# Designing an antibody against a bacterial ABM domain-containing protein

This site on a bacterial ABM domain-containing protein poses a mixed chemical problem. A helical stretch offers greasy side chains, a neighboring strand offers backbone groups that can hydrogen bond, and charged residues lie among them. An antibody Fv must accommodate all of these at once. Every structure and binding effect described here is computed, and none is measured.

Target sequence: MILAFIKMNVRPEKRKELLQTFQSIVPQMRTEKGCVDSQFYQNAEDENDVFLVEKWETQKTLDDHLLSHRFKVLMGAVSLLSRPPEITIHTVSQSSGLEPGIPTTQVGIQDLSI

Starting Fv: VH: QVQLVQSGAEVKKPGSSVKVSCKASGGSFIYISYSWVRQAPGQGLEWMGWIFLVNGKTNYAQKFQGRVIITADESSNTAYMELNSLKSEDTAVYYCAKKPIFPLIVDGKRYNNNHAIWGQGTMVTVSS VL: DIVLTQTPLSLPVSLGDQASISCRSSQSLLDSDGDTDLHWYLQKPGQSPKLLIYKVSNRASGVPDRFSGSGSGTDFTLKISRVEAEDLGVYFCSQDPWQGPITFGAGTKLELK

Predicted structure:
């Protein structure tokens, strides 16, 4: 599973336009092959900080997305930003919830009992 | 392993135009910008303009505004610089350089948005 | 318009010397994030420019640790702790702001005495 995090700071006078772009694109992004989820967030402490969090099944599905027309439209919004967007991509080798009796390490859930 | 390969040297007459190409080999990343920088013999580096490959957005140095046209072909990952109304003072080596339009972090490795990759240069000579 | 003024324009050295090159900006290069898009390039004779230092103080990949950059605001310095023969050439400072025009200093020629 691949996690993509896109951190943006928008020019205050362009904030509405950026948010409208996300509102148009993100629901359709969730319909793309291999998209597990896509959500955008606004920082409660700074309304000009906007985050897009995307989950993809495989590297190939992320690569296909990055070449898509929809992602090119999103990157056309770069002119609305006060500085370069920061894109962080993580390959997730293991994803699990907290489950009793499944040892992950010796410092698991039991060590948090303080 | 990305290389920038520029078109060959040109000899031009005053009043004519030149178009230099710059093709990226290797890599499929399209969120890049190309810059054009020239260097007259024995002189420093002079920025001419840049273009975003993905959407064609340009920025031109004021000195060249109205004489330079920078274009890009996304499908071939190639940038072009056209300089019109050539004068003898336009005799220079013309470089292209590329960078990502944003920094990228992949599994902890940072890819910065700097001009780390330059073409070999194209000599353009303008003489009567 | 930003002007970058490099000093000296010519810096004669002996191999093993310490070298110091200055770049002064006509305006502060500190952005609202505390970031500064001031870079250094080395151009060796007959070669294309090569990125040496980015964002004031960060060495590009493969650049030896004898190169260091420093400075803030309007005043920036490139230092070479012990000059080697492969360090000879012309050093340029450059400013590359977000979606703005790029500026180069006039260059500093590092050459043997």
């Amino acid at each position: 599973m691949i996690l993509a995090f896109i951190k943006m700071n928008v020019r205050p006078e362009k904030r509405k336009e950026l948010l409208q772009t996300f509102q148009s694109i993100v629901p359709q992004m969730r319909t793309e092959k291999g998209c597990v989820d896509s959500q955008f967030y606004q920082n409660a402490e700074d309304e000009n900080d906007v985050f897009l969090v995307e989950k993809w099944e495989t590297q190939k599905t992320l690569d296909d997305h990055l070449l898509s027309h929809r992602f090119k439209v999103l990157m056309g919004a770069v002119s609305l930003l006060s500085r370069p967007p920061e894109i962080t991509i993580h390959t997730v080798s293991q994803s699990s919830g907290l489950e009793p009796g499944i040892p992950t390490t010796q410092v698991g859930i039991q060590d948090l009992s303080i | 392993q990305v290389q920038l390969v520029q078109s060959g040297a040109e000899v031009k007459k005053p009043g004519s135009s030149v178009k230099v190409s710059c093709k990226a080999s290797g890599g499929s990343f399209i969120y890049i910008s190309y810059s054009w920088v020239r260097q007259a013999p024995g002189q420093g580096l002079e920025w001419m303009g840049w273009i975003f490959l993905v959407n064609g957005k340009t920025n031109y140095a004021q000195k060249f505004q109205g004489r330079v046209i920078i274009t890009a072909d996304e499908s071939s990952n190639t940038a072009y610089m056209e300089l019109n109304s050539l004068k003898s003072e336009d005799t220079a080596v013309y470089y292209c350089a590329k960078k990502p339009i944003f920094p990228l972090i992949v599994d902890g490795k940072r890819y910065n948005n700097n001009h780390a990759i330059w073409g070999q240069g194209t000599m353009v000579t303008v003489s009567s | 318009d930003i002007v970058l003024t490099q000093t000296p324009l010519s810096l004669p050295v002996s191999l093993g010397d310490q070298a110091s090159i200055s770049c002064r900006s006509s305006q502060s290069l500190l952005d609202s994030d505390g970031d500064t898009d001031l870079h250094w390039y080395l151009q060796k004779p007959g070669q294309s420019p090569k990125l040496l230092i980015y964002k004031v103080s960060n060495r590009a990949s493969g650049v030896p640790d004898r190169f260091s950059g420093s400075g803030s605001g309007t005043d920036f310095t490139l230092k070479i702790s012990r000059v080697e023969a492969e360090d000879l050439g012309v050093y340029f400072c450059s400013q590359d702001p977000w979606q703005g025009p790029i500026t180069f200093g006039a260059g500093t020629k590092l050459e043997l005495k």

H: and L: mark the antibody's heavy and light chains, and residues without a prefix belong to the target. Numbering is sequential along each chain. Each candidate modifies the baseline, the best design so far, and is compared with it.

## Candidate 1: H:Asp107Asn + L:Gln99Leu

In CDR-H3, H:Asp107 pairs with the backbone of Ile89 and hydrogen bonds to Thr91, while L:Gln99 in CDR-L3 grazes Val78 and Ser79. The changes are predicted to improve binding, and both enter the baseline.

H:Asn107 keeps the hydrogen bonds, and L:Leu99 settles against Ser79. Shedding a charge or adding nonpolar contact could each explain the gain.

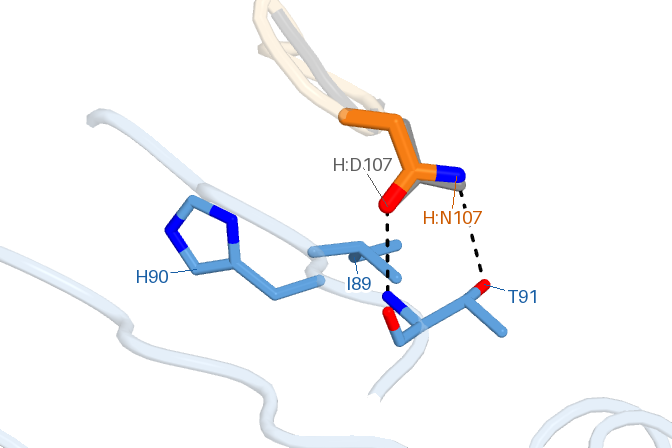
H:Asp107Asn beside Ile89, His90 and Thr91, with the old side chain gray, the new one orange and target residues blue. Each close-up shows one of several predicted models, with close polar atoms joined by dashes; the text counts only contacts that most of the models share.

## Candidate 2: H:Tyr31Asp + H:Asn113Pro

H:Tyr31 in CDR-H1 hydrogen bonds to the Leu66 backbone and lies against Leu66, Phe71 and Met75. H:Asn113 in CDR-H3 only brushes Pro84. Predicted binding is greatly reduced.

Neither replacement holds a steady contact, and the antibody shifts. A short carboxylate probably suits this greasy patch poorly, although proline may also disturb CDR-H3.

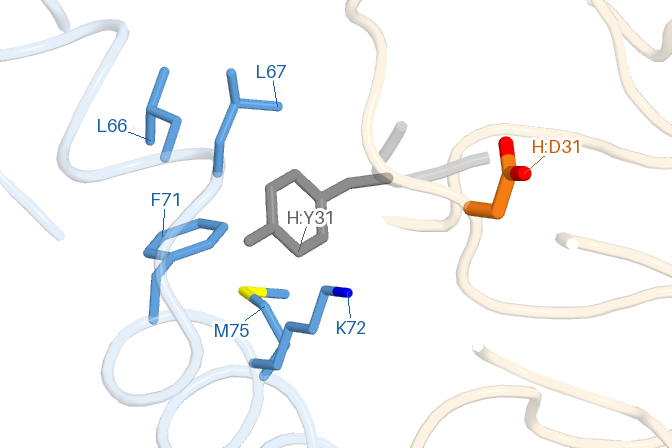
H:Tyr31Asp with Leu66, Leu67, Phe71, Lys72 and Met75.

## Candidate 3: H:Pro103Lys

H:Pro103 in CDR-H3 makes a backbone hydrogen bond with Ile87. This single change is predicted to improve binding and is carried forward.

H:Lys103 retains that bond, adds one to the Pro85 backbone and rests against Glu86. Unlike proline, lysine has a backbone NH to donate, which likely extends the strand pairing, and its charge may complement Glu86. CDR-H2 also gains contacts with Met75, Gly76 and Val78.

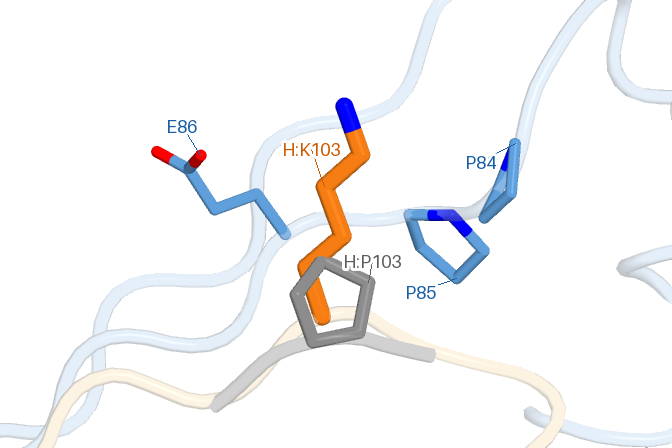
H:Pro103Lys next to Pro84, Pro85 and Glu86.

## Candidate 4: H:Val106Ala + L:Ser32Ala

H:Val106 in CDR-H3 leans on Ile89, and L:Ser32 in CDR-L1 hydrogen bonds to Arg83. The pair is predicted to impair binding, so the baseline stays.

Both alanines scarcely reach those partners, and H:Asn107 loses its bonds to Ile89 and Thr91. Valine, which favors extended backbones, may help hold this end of the loop in place.

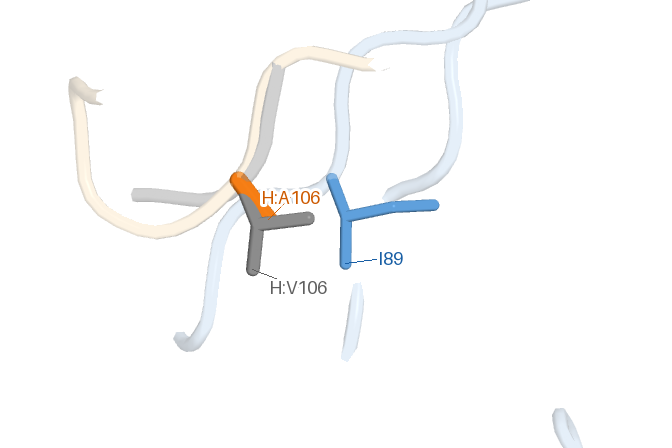
H:Val106Ala beside Ile89.

## Candidate 5: H:Tyr31Arg + H:Phe102Leu

Here H:Tyr31 bonds to the Leu66 backbone and touches Phe71, Lys72 and Met75. H:Phe102 in CDR-H3 spans Met75, Pro85 and Ile87. Predicted binding falls sharply.

H:Arg31 finds no stable partner, and H:Leu102 keeps only Pro85. Removing both rings probably strips much of the cover from the hydrophobic surface around Met75.

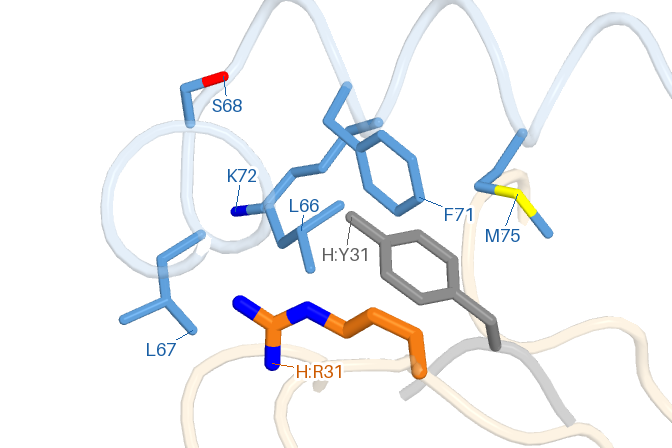
H:Tyr31Arg with Leu66, Leu67, Ser68, Phe71, Lys72 and Met75.

## Candidate 6: H:Lys57Glu + H:Asn107Pro

H:Lys57 in CDR-H2 rests on Ser79, while H:Asn107 bonds to Ile89 and Thr91. Together the changes reduce predicted binding.

H:Glu57 gains a hydrogen bond to Ser79, but H:Pro107 merely touches His90. Proline lacks both a backbone NH and a polar side chain, so lost strand bonding plausibly outweighs the new bond.

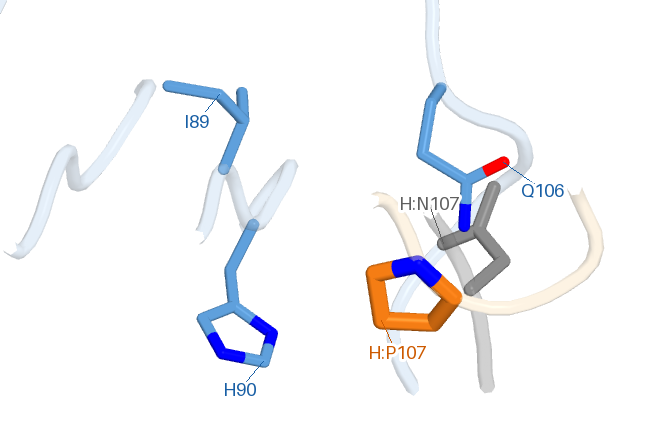
H:Asn107Pro near Ile89, His90 and Gln106, with the old binder laid onto the new pose.

## Candidate 7: H:Lys103Tyr + H:Asn107Met

Both original residues bond to the target backbone, H:Lys103 at Pro85 and Ile87, and H:Asn107 at Ile89 and Thr91. This candidate is predicted to impair binding severely.

H:Tyr103 preserves its backbone bonds and adds contact with Pro84, whereas H:Met107 makes no lasting contact. The lost polar anchor is the likelier cause, though removing lysine's charge near Glu86 may contribute.

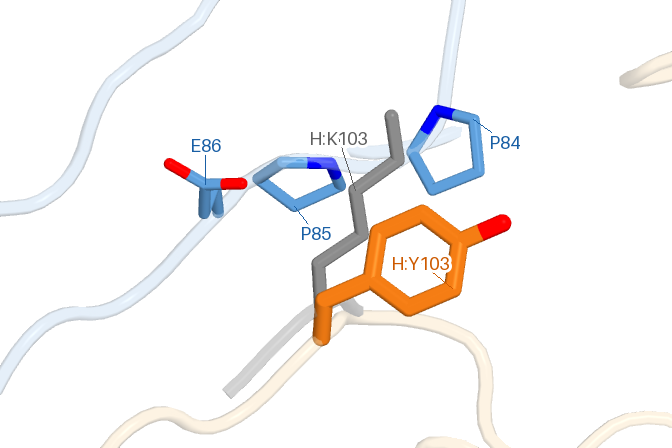
H:Lys103Tyr beside Pro84, Pro85 and Glu86.

## Candidate 8: H:Phe52Leu + L:Leu99Thr

H:Phe52 in CDR-H2 contacts Val78, and L:Leu99 contacts Ser79. Predicted binding is reduced.

H:Leu52 reaches Gly76 and Val78, but L:Thr99 only skims Val78. Neighboring L:Trp98 loses Val78 and its hydrogen bond to the Leu81 backbone. The smaller side chains may leave the end of the helix less snugly enclosed.

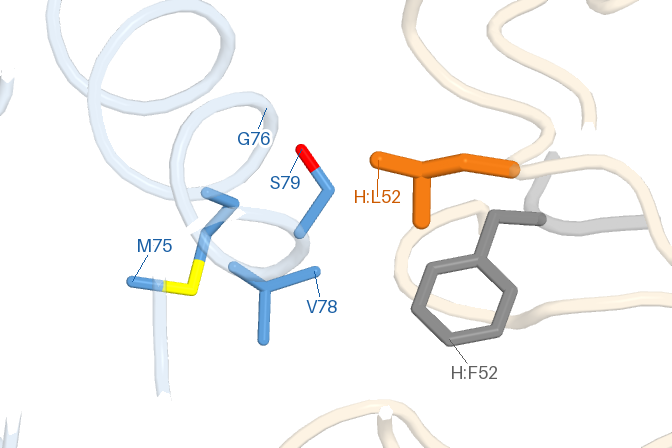
H:Phe52Leu with Met75, Gly76, Val78 and Ser79.

## Candidate 9: H:Asn55Tyr + H:Val106Phe

H:Asn55 in CDR-H2 hydrogen bonds to the Gly76 backbone, and H:Val106 sits against Ile89. A large loss of predicted binding follows.

Both rings touch the same partners, but the Gly76 bond disappears, as do other residues' contacts with Lys72, Met75 and Val78. The extra bulk may keep the antibody from seating closely on the helix.

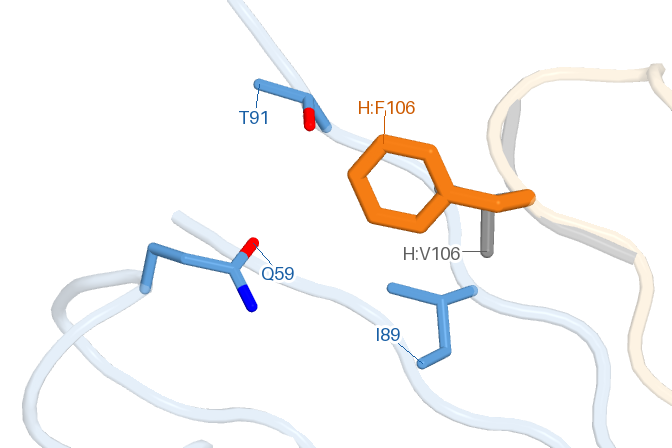
H:Val106Phe near Gln59, Ile89 and Thr91.

## Candidate 10: H:Tyr31Leu + H:Leu104Arg

H:Tyr31 bonds to Leu66 and covers Phe71, Lys72 and Met75, while H:Leu104 in CDR-H3 meets Ile87. These changes are predicted to impair binding.

H:Leu31 retains only Met75, and H:Arg104 hardly meets Ile87. Leucine cannot supply tyrosine's hydrogen bond, and arginine brings charge to a nonpolar partner, so either could be responsible.

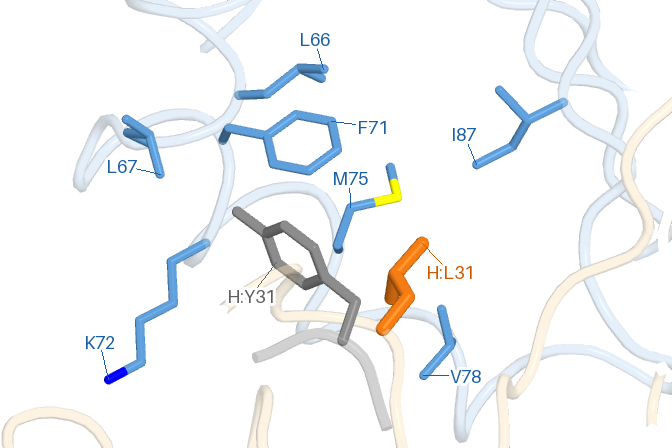
H:Tyr31Leu with Leu66, Leu67, Phe71, Lys72, Met75, Val78 and Ile87.

## Candidate 11: H:Ile105Tyr + L:Asp33Gly

H:Ile105 in CDR-H3 pairs with the backbones of Ile87 and Ile89 and lies over Glu86 and Thr88. L:Asp33 in CDR-L1 forms a salt bridge with Arg83. Predicted binding is improved, and both changes join the baseline.

H:Tyr105 keeps the same partners, while L:Gly33 gives up the salt bridge. The contacts alone do not explain the gain. Tyrosine may cover the strand better, or removing an acid may ease repulsion from Glu86.

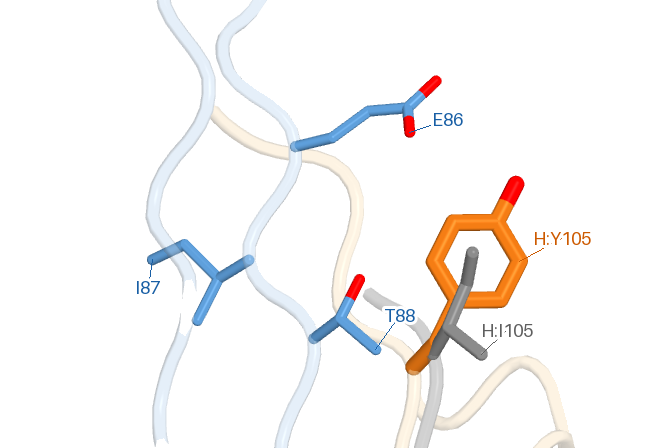
H:Ile105Tyr beside Glu86, Ile87 and Thr88.

## Candidate 12: H:Val54Trp + H:Lys103Tyr

H:Val54 in CDR-H2 fits against Lys72, Met75 and Gly76, and H:Lys103 pairs with the strand beside Glu86. The combination lowers predicted binding.

H:Tyr103 again preserves the backbone bonds. H:Trp54 hydrogen bonds to the Lys72 backbone, but it and H:Asn55 both lose Gly76, and H:Lys57 loses Ser79. The large indole may pry CDR-H2 away, though its effect is not isolated.

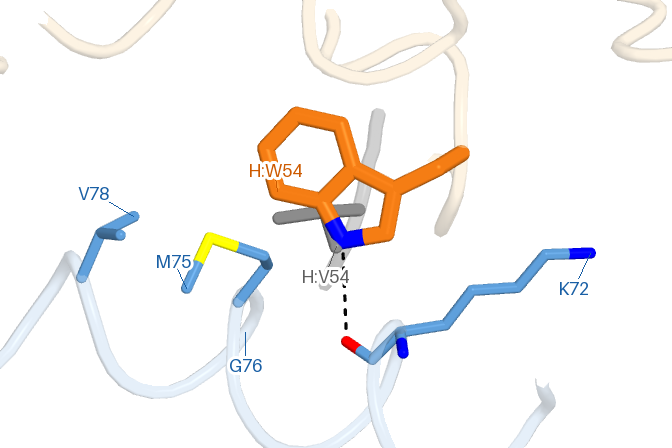
H:Val54Trp with Lys72, Met75, Gly76 and Val78.

## Candidate 13: L:Ser32Gly

L:Ser32 hydrogen bonds to Arg83. With glycine in its place, predicted binding is essentially unchanged, and the baseline keeps serine.

The bond is lost, while L:Asp31 moves against Arg83 and perhaps compensates. This bond appears dispensable, which suggests that H:Val106Ala was the costlier change in candidate 4.

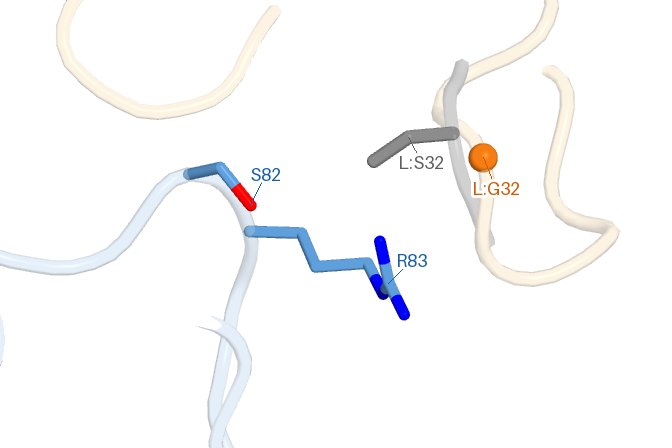
L:Ser32Gly near Ser82 and Arg83.

## Candidate 14: H:Asn55Lys + L:Gly33Glu

H:Asn55 bonds to the Gly76 backbone, and L:Gly33 makes only glancing contact with Arg83. The pair is predicted to impair binding greatly.

H:Lys55 still touches Gly76 but loses the bond, and nearby helix contacts fall away. L:Glu33 restores a salt bridge to Arg83 yet sits close to the like-charged Glu86. Both the lost bond and this repulsion probably count against it.

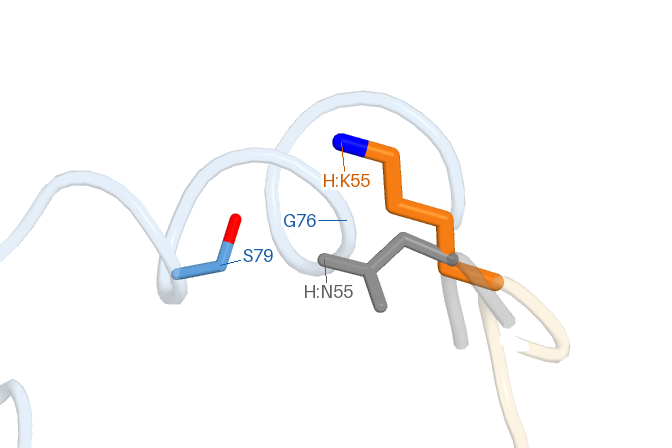
H:Asn55Lys beside Gly76 and Ser79.

## What this target wants from a binder

Candidate 11 is the best design overall. It carries H:Pro103Lys + H:Ile105Tyr + H:Asp107Asn + L:Asp33Gly + L:Gln99Leu, and its predicted binding is greatly improved over the start, with a confidently modelled interface.

Final Fv: VH: QVQLVQSGAEVKKPGSSVKVSCKASGGSFIYISYSWVRQAPGQGLEWMGWIFLVNGKTNYAQKFQGRVIITADESSNTAYMELNSLKSEDTAVYYCAKKPIFKLYVNGKRYNNNHAIWGQGTMVTVSS VL: DIVLTQTPLSLPVSLGDQASISCRSSQSLLDSGGDTDLHWYLQKPGQSPKLLIYKVSNRASGVPDRFSGSGSGTDFTLKISRVEAEDLGVYFCSQDPWLGPITFGAGTKLELK

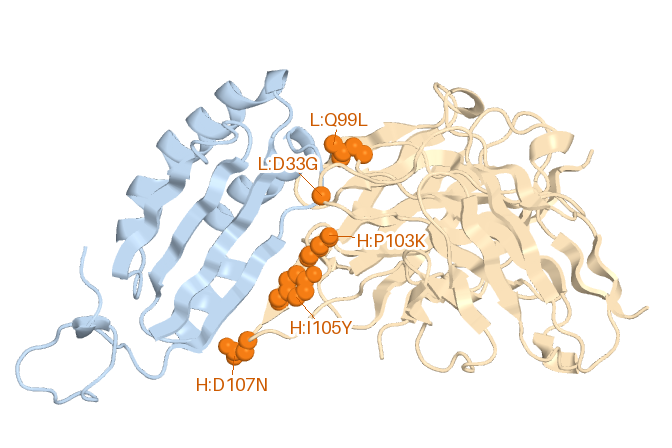
The final complex, with the target pale blue, the binder pale orange and side chains that differ from the start as orange spheres.

The predictions favor a CDR-H3 that pairs with the target backbone from Pro85 to Thr91. Lysine at H:103 has the clearest support, since it was introduced alone. Other preferences are inferred from paired changes: nonpolar H:Leu104 and medium-sized H:Val106 against the strand's isoleucines, H:Tyr105 over Glu86 and Thr88, and a small hydrogen-bonding residue at H:107.

On the helix, they favor aromatic H:Tyr31 and H:Phe102 around Met75, compact H:Val54, and H:Asn55 bonded to Gly76. H:Phe52, L:Trp98 and L:Leu99 enclose Val78 and Ser79, while the untested framework residue H:Glu74 forms a salt bridge with Lys72.

They disfavor proline where the backbone must pair, charge against the greasy patches, extra bulk at H:54 or H:55, and probably an acid at L:33. A salt bridge to Arg83 appears optional, so preserving the strand pairing and the close fit on the helix comes first.